# Reviewing a minibinder against a MerR-family regulator

A tyrosine stands out from a helix of the target, a MerR-family transcriptional regulator from Campylobacterales, offering both an aromatic ring to pack against and a hydroxyl for hydrogen bonding. The target sequence used here may be a single domain of the protein, and its partner is a 94-residue minibinder. Nothing here comes from an experiment: all structures and effects on binding are computed.

Target sequence: MASTIIEVSKATGISKYTLRFWVKKGLFPLLERDKNGVNYFSQKDIEWASWIECLREMEMSIEDIKTYERLAFQGIKTAKQRKQMLQNQQNIVQTKIQKLELSMQKLSSKIQIYERMIKTGIDELNPSGKGYDFQIKQKNS

Starting binder: GPFELVELLRVLARVMRRAAAAMRDRDDRDEVQDMVDSAEEEIDKIERRLRRGDPDAPAEVRFAARQIVSAAKLVARLAPPEFGDALRAAMAAV

Modelled complex:
Amino acid sequence: MASTIIEVSKATGISKYTLRFWVKKGLFPLLERDKNGVNYFSQKDIEWASWIECLREMEMSIEDIKTYERLAFQGIKTAKQRKQMLQNQQNIVQTKIQKLELSMQKLSSKIQIYERMIKTGIDELNPSGKGYDFQIKQKNS
Amino acid sequence: GPFELVELLRVLARVMRRAAAAMRDRDDRDEVQDMVDSAEEEIDKIERRLRRGDPDAPAEVRFAARQIVSAAKLVARLAPPEFGDALRAAMAAV
Repeated sequence: MASTIIEVSKATGISKYTLRFWVKKGLFPLLERDKNGVNYFSQKDIEWASWIECLREMEMSIEDIKTYERLAFQGIKTAKQRKQMLQNQQNIVQTKIQKLELSMQKLSSKIQIYERMIKTGIDELNPSGKGYDFQIKQKNS
Repeated sequence: GPFELVELLRVLARVMRRAAAAMRDRDDRDEVQDMVDSAEEEIDKIERRLRRGDPDAPAEVRFAARQIVSAAKLVARLAPPEFGDALRAAMAAV
């Protein structure tokens, strides 16, 4: 079954503009065109489009995706190389995830300090670091 | 409303075009400029149908919005970093 870009976009959720961009970048070298220039995607092309979207979400470059595709066409002899490309990208993304997790921990700790400050009325995070709140409380009638 | 959404999509398209003009890779710049031209043409066609009262046009503008926001994410990855905030703001407004 052959699908137009619009049909593929509806089936995959990938923007038709993104699909056209990928076609122009050469990521679908086996696409069929009719005499009006309309591209038709096979089921394999549709599966490949979904995989490209995953690789792009993992921040893999268009150049690397093209290299990965070229290696895939060479068959099993490049399987180790293709695996290594994916592992390298996984490691890059994992490092970013770990940095975000650390930032979330720091944010959580700061929120706990604010919860205490709200209860006590003492501003522990004021850059002055001294009892200006104490002076305010002493002067209240 | 669907007309407000059309205007928000035009703003997003303008930001995408500015981001494209700043791209160092000429092929990326040219391809994204073509993408934006196609998006603006589609937006214009949908707006004309909205003005005629076409009952399908409101749903079509919402569908186009999802398509263009998704394309803007691709543009954000290709564009110089200084366009990131503008693209994110324009996408969020849609």

The tyrosine is the target's Tyr17, and the binder's second and third helices surround it with Met35, Ala39, Glu42, Gln67, Ile68 and Ala71. One turn along the target helix lies a second ring, Phe21. Around the pair sit the target's Ser15, Thr18 and Trp22 and its positively charged Lys16, Lys24, Lys25 and Arg56. Each candidate is made from the best design so far and compared with it.

## I68Y

Predicted affinity after I68Y stands below that of the starting design. Ile68, on the binder's third helix, rests against the target's Tyr17. Tyrosine brings a longer, rigid side chain that may not fit beside that ring, but the candidate has no reliable pose in which to check. Ile68 stays.

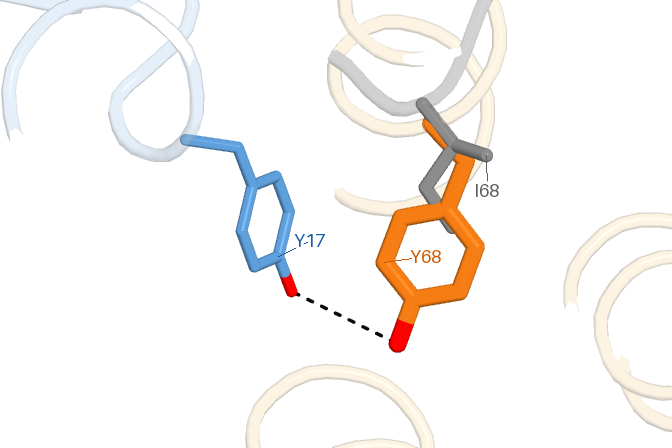
I68Y beside Tyr17, with the old side chain in gray, the new one in orange and target residues in blue. In every panel, a dashed line is a polar contact in that particular model; the discussion ignores those that don't recur across predictions.

## L78H

As I read the prediction, L78H is a loss for binding. Leu78, farther along the third helix, lies against the target's Phe21. Histidine is more polar and plausibly a poorer cover for a phenyl ring, although its placement is too uncertain to show this. Leucine is retained.

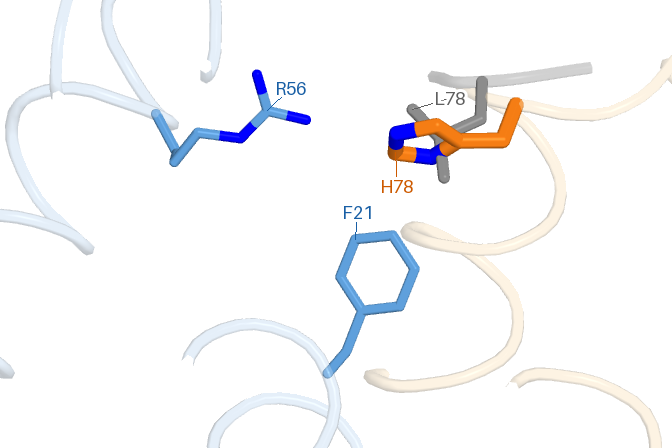
L78H with the target's Phe21 and Arg56.

## D27L

D27L merits a look because it is predicted to impair binding. Asp27, on the binder's second helix, only grazes the target's Lys25, and the leucine candidate cannot be placed with confidence, so contacts do not explain the loss. Longer-range attraction between the acid and the target's lysines may matter. The replacement is dropped.

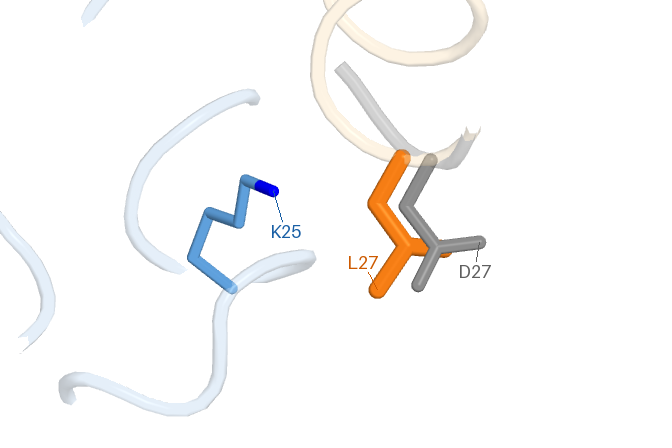
D27L laid onto the earlier design's pose, near the target's Lys25.

## V32A

Computed against the best design so far, V32A comes out negative for binding. Val32 sits on the second helix, just within reach of the target's Phe21. Removing two methyl groups could loosen packing there or within the binder, but no dependable pose is available to distinguish these possibilities. Val32 is kept.

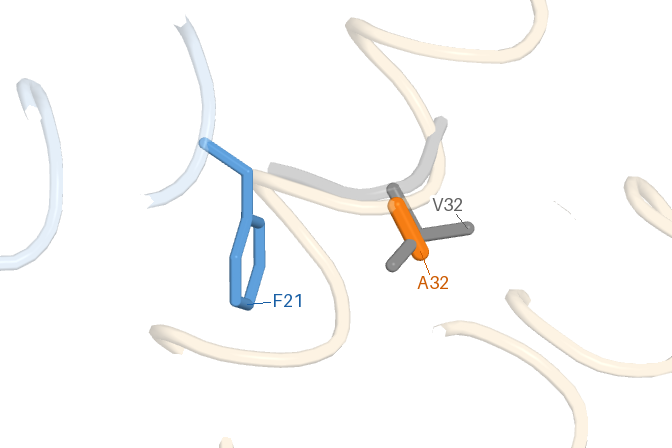
V32A superimposed on the earlier pose, with the target's Phe21.

## D28L

The call for D28L is that predicted binding is down. The binder's Asp28 forms a salt bridge from the second helix to the target's Lys25. Leucine cannot pair with a charge, which is a likely reason for the decline, though the new complex is poorly defined. The aspartate remains.

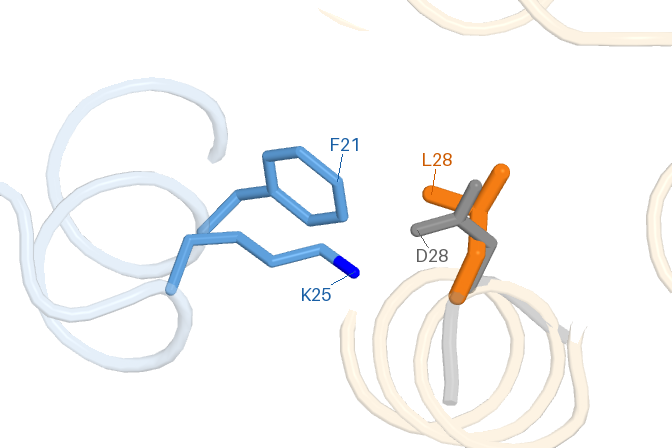
D28L laid onto the earlier pose, with the target's Phe21 and Lys25.

## M35L

With M35L, modelled binding deteriorates. Met35, on the second helix, touches both Tyr17 and Phe21 of the target. Leucine is also hydrophobic, but it is shorter and branched, and may be unable to span the rings as flexible methionine does. Without a trustworthy pose, that remains an inference. Met35 stays.

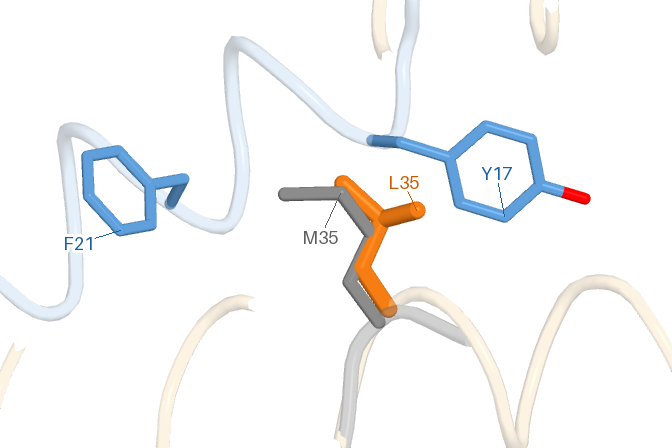
M35L overlaid on the earlier pose, with the target's Tyr17 and Phe21.

## A71S

Expected affinity after A71S falls below that of the best design so far. Ala71 sets its methyl group against the target's Tyr17 from the third helix. Serine may bury a hydroxyl there without a hydrogen-bonding partner, though its actual contacts are unresolved. The starting design remains the reference.

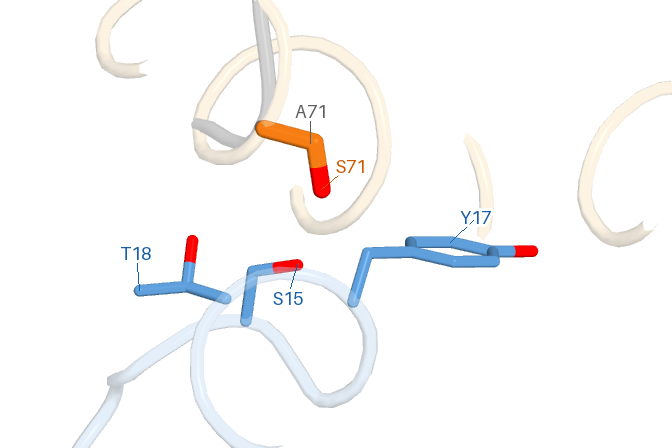
A71S laid onto the earlier pose, among the target's Ser15, Tyr17 and Thr18.

## Q67D

To my eye, Q67D is a gain for predicted binding. On the third helix, Gln67 hydrogen-bonds to the target's Ser9 and to the backbone of its Lys16. Aspartate gives up both bonds, but forms a salt bridge with Lys16 and settles against the target's Ser15. The bond from the binder's backbone to Ser15 persists, as does contact with Tyr17.

A short acid seems well suited to this spot, which has a lysine nearby and lies at the start of a target helix, where negative charge is generally welcome. Asp67 is carried forward.

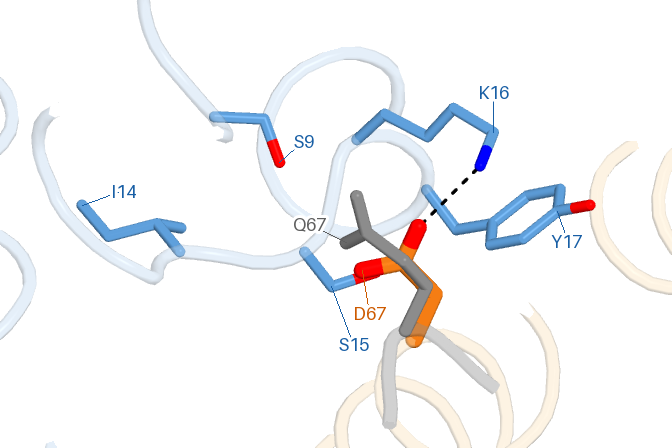
Q67D with the target's Ser9, Ile14, Ser15, Lys16 and Tyr17.

## L74E

L74E deserves attention because it greatly improves computed binding. Leu74, on the third helix, makes a nonpolar contact with the target's Phe21. Glutamate lies against both Phe21 and Thr18, while adding a hydrogen bond to the target's Trp22 and a salt bridge to its Arg56. Its methylene groups apparently preserve the packing while its carboxylate reaches partners that leucine cannot use.

Hydrogen bonds also appear nearby: the binder's Asp67 gains them to the target's Ser15 and the Lys16 backbone, and the binder's Ser70 to the Ser15 backbone. Glu74 joins Asp67 in the best design so far.

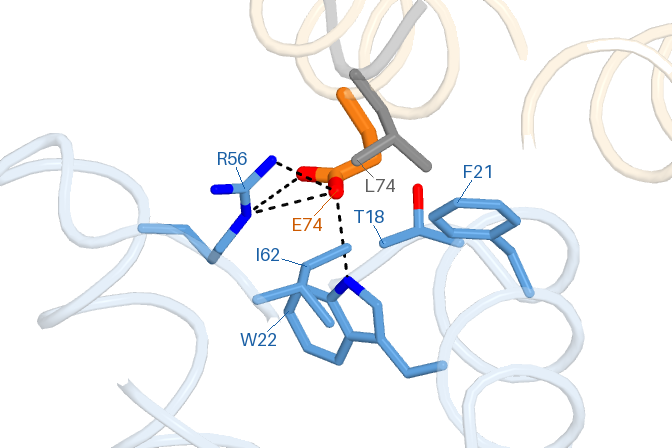
L74E with the target's Thr18, Phe21, Trp22, Arg56 and Ile62.

## E74Y

Set against the best design so far, E74Y computes as strongly negative for binding. Tyrosine merely brushes the target's Thr18, and the glutamate's contacts with Phe21, Trp22 and Arg56 vanish. The binder shifts as well. Its Asp28 leaves the target's Lys25 for Arg56, its Asp27 meets the target's Ile62, and its Glu31 parts from Lys24. A bulky, neutral ring apparently cannot anchor this arrangement as the acid does. Glu74 stays.

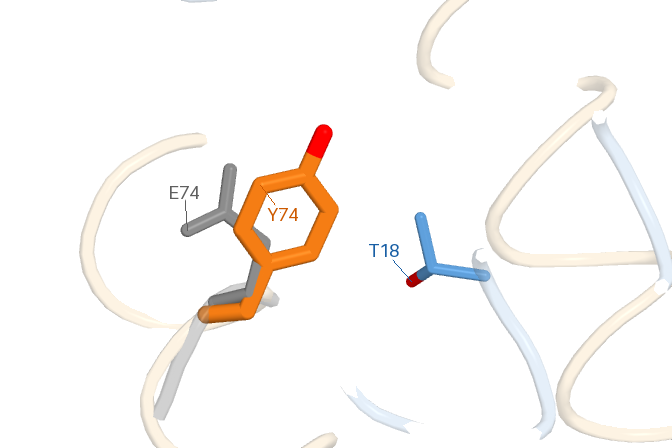
E74Y near the target's Thr18, with the old binder laid onto the new pose.

## D67E

For D67E, the prediction is that binding is down. Glutamate keeps the charge and reaches the target's Ser9, but loses the salt bridge to Lys16 and the side-chain hydrogen bond to Ser15. Elsewhere, the binder's Ser70 loses its bond to the Ser15 backbone, its Glu74 lifts off Thr18, and its Arg77 trades a salt bridge with the target's Glu53 for a bond to the Arg56 backbone. In this background, the extra methylene seems to unsettle the surrounding network. Asp67 is retained.

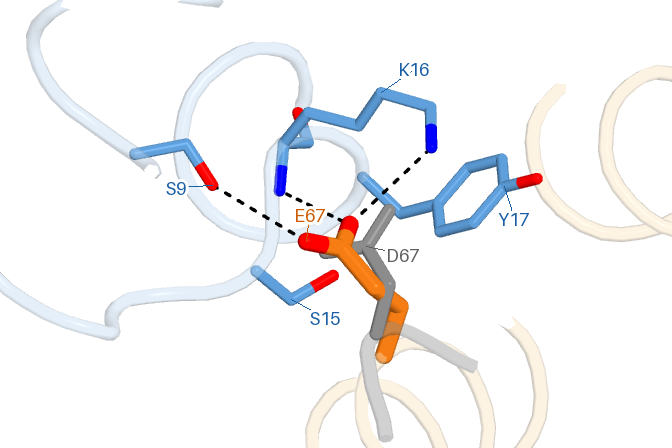
D67E with the target's Ser9, Ser15, Lys16 and Tyr17.

## D67G

With D67G, predicted binding deteriorates sharply. Of the contacts made by the binder's Asp67, only the bond from its backbone to the target's Ser15 survives, and the binder's Ser70, Glu74 and Arg77 change as they do with glutamate. The larger loss therefore probably reflects the missing side chain, perhaps compounded by glycine's tendency to destabilize helices. The aspartate stays.

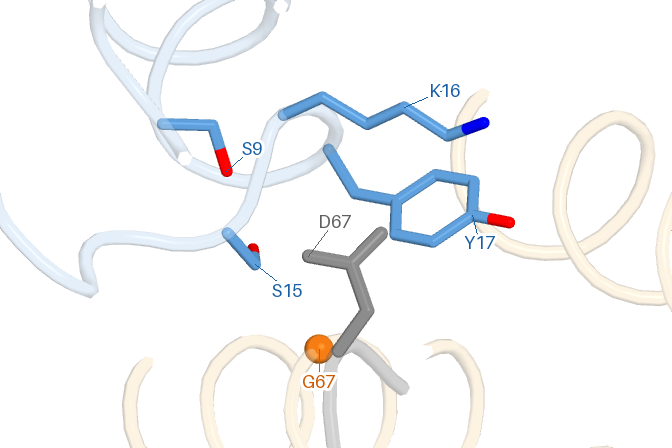
D67G with the target's Ser9, Ser15, Lys16 and Tyr17.

## E31L/A39I/S70G

Modelled affinity after E31L/A39I/S70G stands above that of the best design so far. On the second helix, Leu31 gives up the glutamate's salt bridge to the target's Lys24, but still lies against Phe21 and Lys24 and now meets Lys25. Lysine has a long hydrocarbon stem, so it can be a good neighbor for leucine. Ile39 touches the target's Tyr17 as alanine does, with more nonpolar surface to offer.

On the third helix, Gly70 loses the serine's hydrogen bond to the Ser15 backbone and only skims the target's Ser15 and Thr18. Better hydrophobic packing may outweigh the lost polar contacts, but no single replacement can be credited. All three are carried forward.

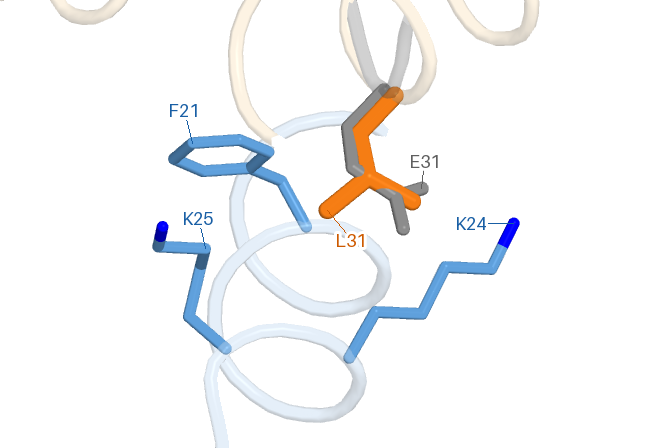
E31L with the target's Phe21, Lys24 and Lys25.

## I39V

The way I read it, I39V makes little difference to predicted binding. Valine rests on the target's Tyr17 just as isoleucine does, so the extra carbon seems dispensable. This does not establish whether either improves on the original alanine. The design keeps Ile39.

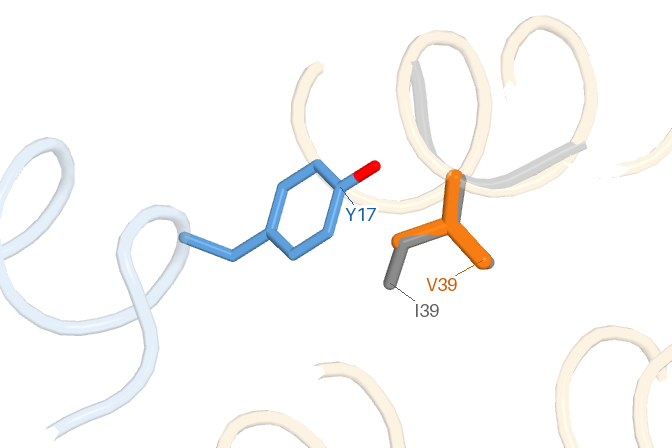
I39V beside the target's Tyr17.

## D25L/G70S/A71G

D25L/G70S/A71G is of interest because it leaves computed binding about where it is. In a binder loop, Asp25 has only a glancing contact with the target's Lys25, whereas Leu25 lies against the target's Glu59. The restored Ser70 skims the target's Ser15 without recovering its hydrogen bond, and Gly71 trades alanine's packing on Tyr17 for faint contact with Ser15 and Tyr17. The effects may each be small, or they may cancel. None of these replacements is adopted.

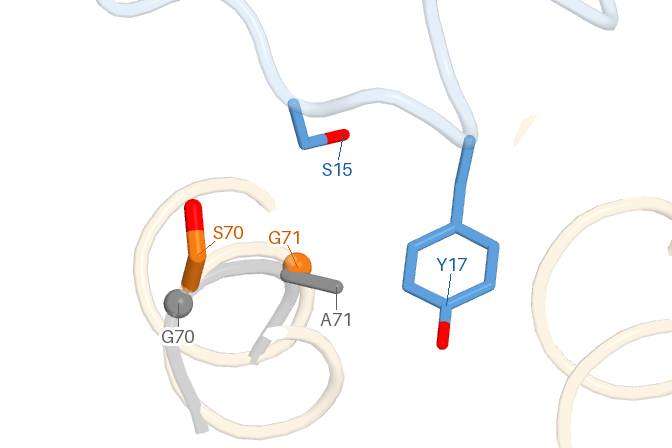
A71G and G70S near the target's Ser15 and Tyr17, with the old binder laid onto the new pose.

## D67E alongside Leu31, Ile39 and Gly70

Computed against the present best design, D67E is essentially flat for binding. Glutamate again gains the target's Ser9 at the expense of the Lys16 salt bridge and the side-chain bond to Ser15, and the binder's Ser38 loses touch with Tyr17.

The same replacement thus fares differently in two backgrounds. One possible reason is that this binder has no Ser70 hydrogen bond left to lose, although it also differs at positions 31 and 39. Asp67 remains.

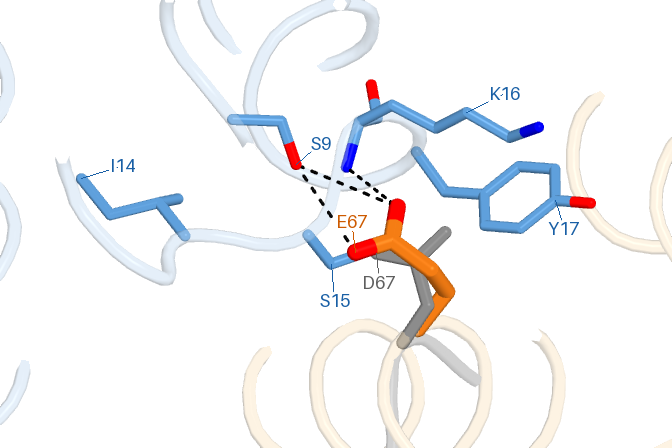
D67E with the target's Ser9, Ile14, Ser15, Lys16 and Tyr17.

## A71M

The call on A71M is that expected binding is about level. Where alanine meets only the target's Tyr17, methionine also reaches Thr18 and Phe21. However, the binder's Met35 moves off Phe21 toward the target's Arg20 and Lys24, its Ser38 leaves Tyr17, and its Asp67 loses a hydrogen bond to Ser15. The larger side chain appears to gain contacts at its neighbors' expense. Ala71 is kept.

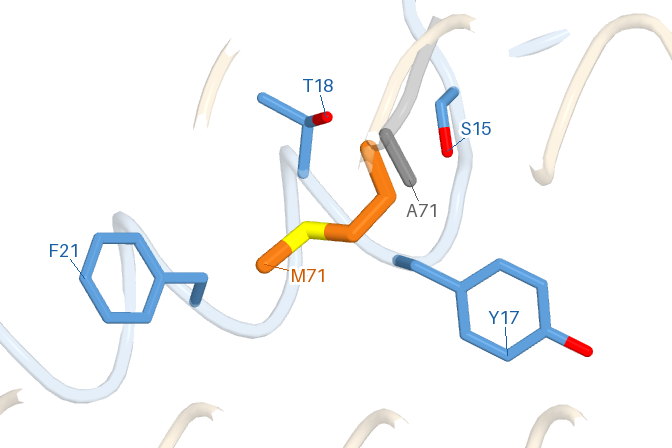
A71M with the target's Ser15, Tyr17, Thr18 and Phe21.

## D27L/D28S/A71V

With D27L/D28S/A71V, predicted binding weakens relative to the best design so far. Leu27, like the aspartate, hardly reaches the target's Lys25. Ser28 holds that lysine by a hydrogen bond in place of a salt bridge, while the binder's Asp25 picks up a charge pairing with it. Val71 adds the target's Thr18 to its Tyr17 contact, but the binder's Glu74 loses Thr18, its Ser38 loses Tyr17, and its Asp67 loses a hydrogen bond to Ser15.

Removing the two acids fits the earlier declines with D27L and D28L, yet crowding by the branched valine could also contribute. The causes cannot be separated, and the candidate is set aside.

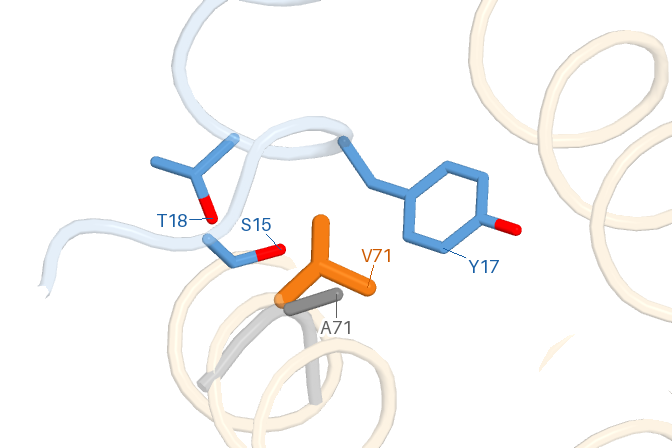
A71V with the target's Ser15, Tyr17 and Thr18.

## The resulting design and what the target asks for

The best design overall is E31L/A39I/Q67D/S70G/L74E. It is predicted to bind far better than the start, and its interface is modelled with confidence.

Final binder: GPFELVELLRVLARVMRRAAAAMRDRDDRDLVQDMVDSIEEEIDKIERRLRRGDPDAPAEVRFAARDIVGAAKEVARLAPPEFGDALRAAMAAV

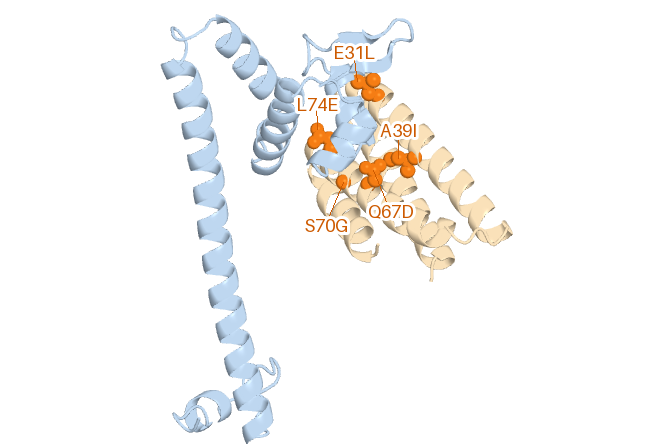
The whole final complex, with the target in pale blue, the binder in pale orange and the side chains that differ from the start as orange spheres.

The predictions favor a largely nonpolar cover over the target's two central rings. The binder's Met35 spans both, its Ser38, Ile39 and Ala71 lie against Tyr17, and its Leu31, Val32 and Leu78 surround Phe21. Position 39 takes valine about as well as isoleucine. Alanine suffices at position 71, where methionine adds contacts without a predicted benefit.

Around that center, they favor well-placed acids. The clearest case is the binder's Glu74, which engages the target's Trp22 and Arg56. Asp67 fits against the target's Ser15 and Lys16, with glutamate matching it in only one of two backgrounds. The binder's Glu42 and Asp28 pair with Lys16 and Lys25 respectively, while its Arg77 supplies the opposite charge for the target's Glu53 and Glu57. Not every salt bridge is needed, since the one from position 31 disappears in a favorable combination.

The computed results argue against tyrosine at binder positions 68 and 74, glycine at 67, and leucine in place of Asp27, Asp28 or Met35. They also disfavor trimming Val32 to alanine, or bringing the more polar Ser71 or His78 up to the rings. Most of these cautions come from the starting background with uncertain poses, so their structural explanations are less secure than the case for acids at positions 67 and 74.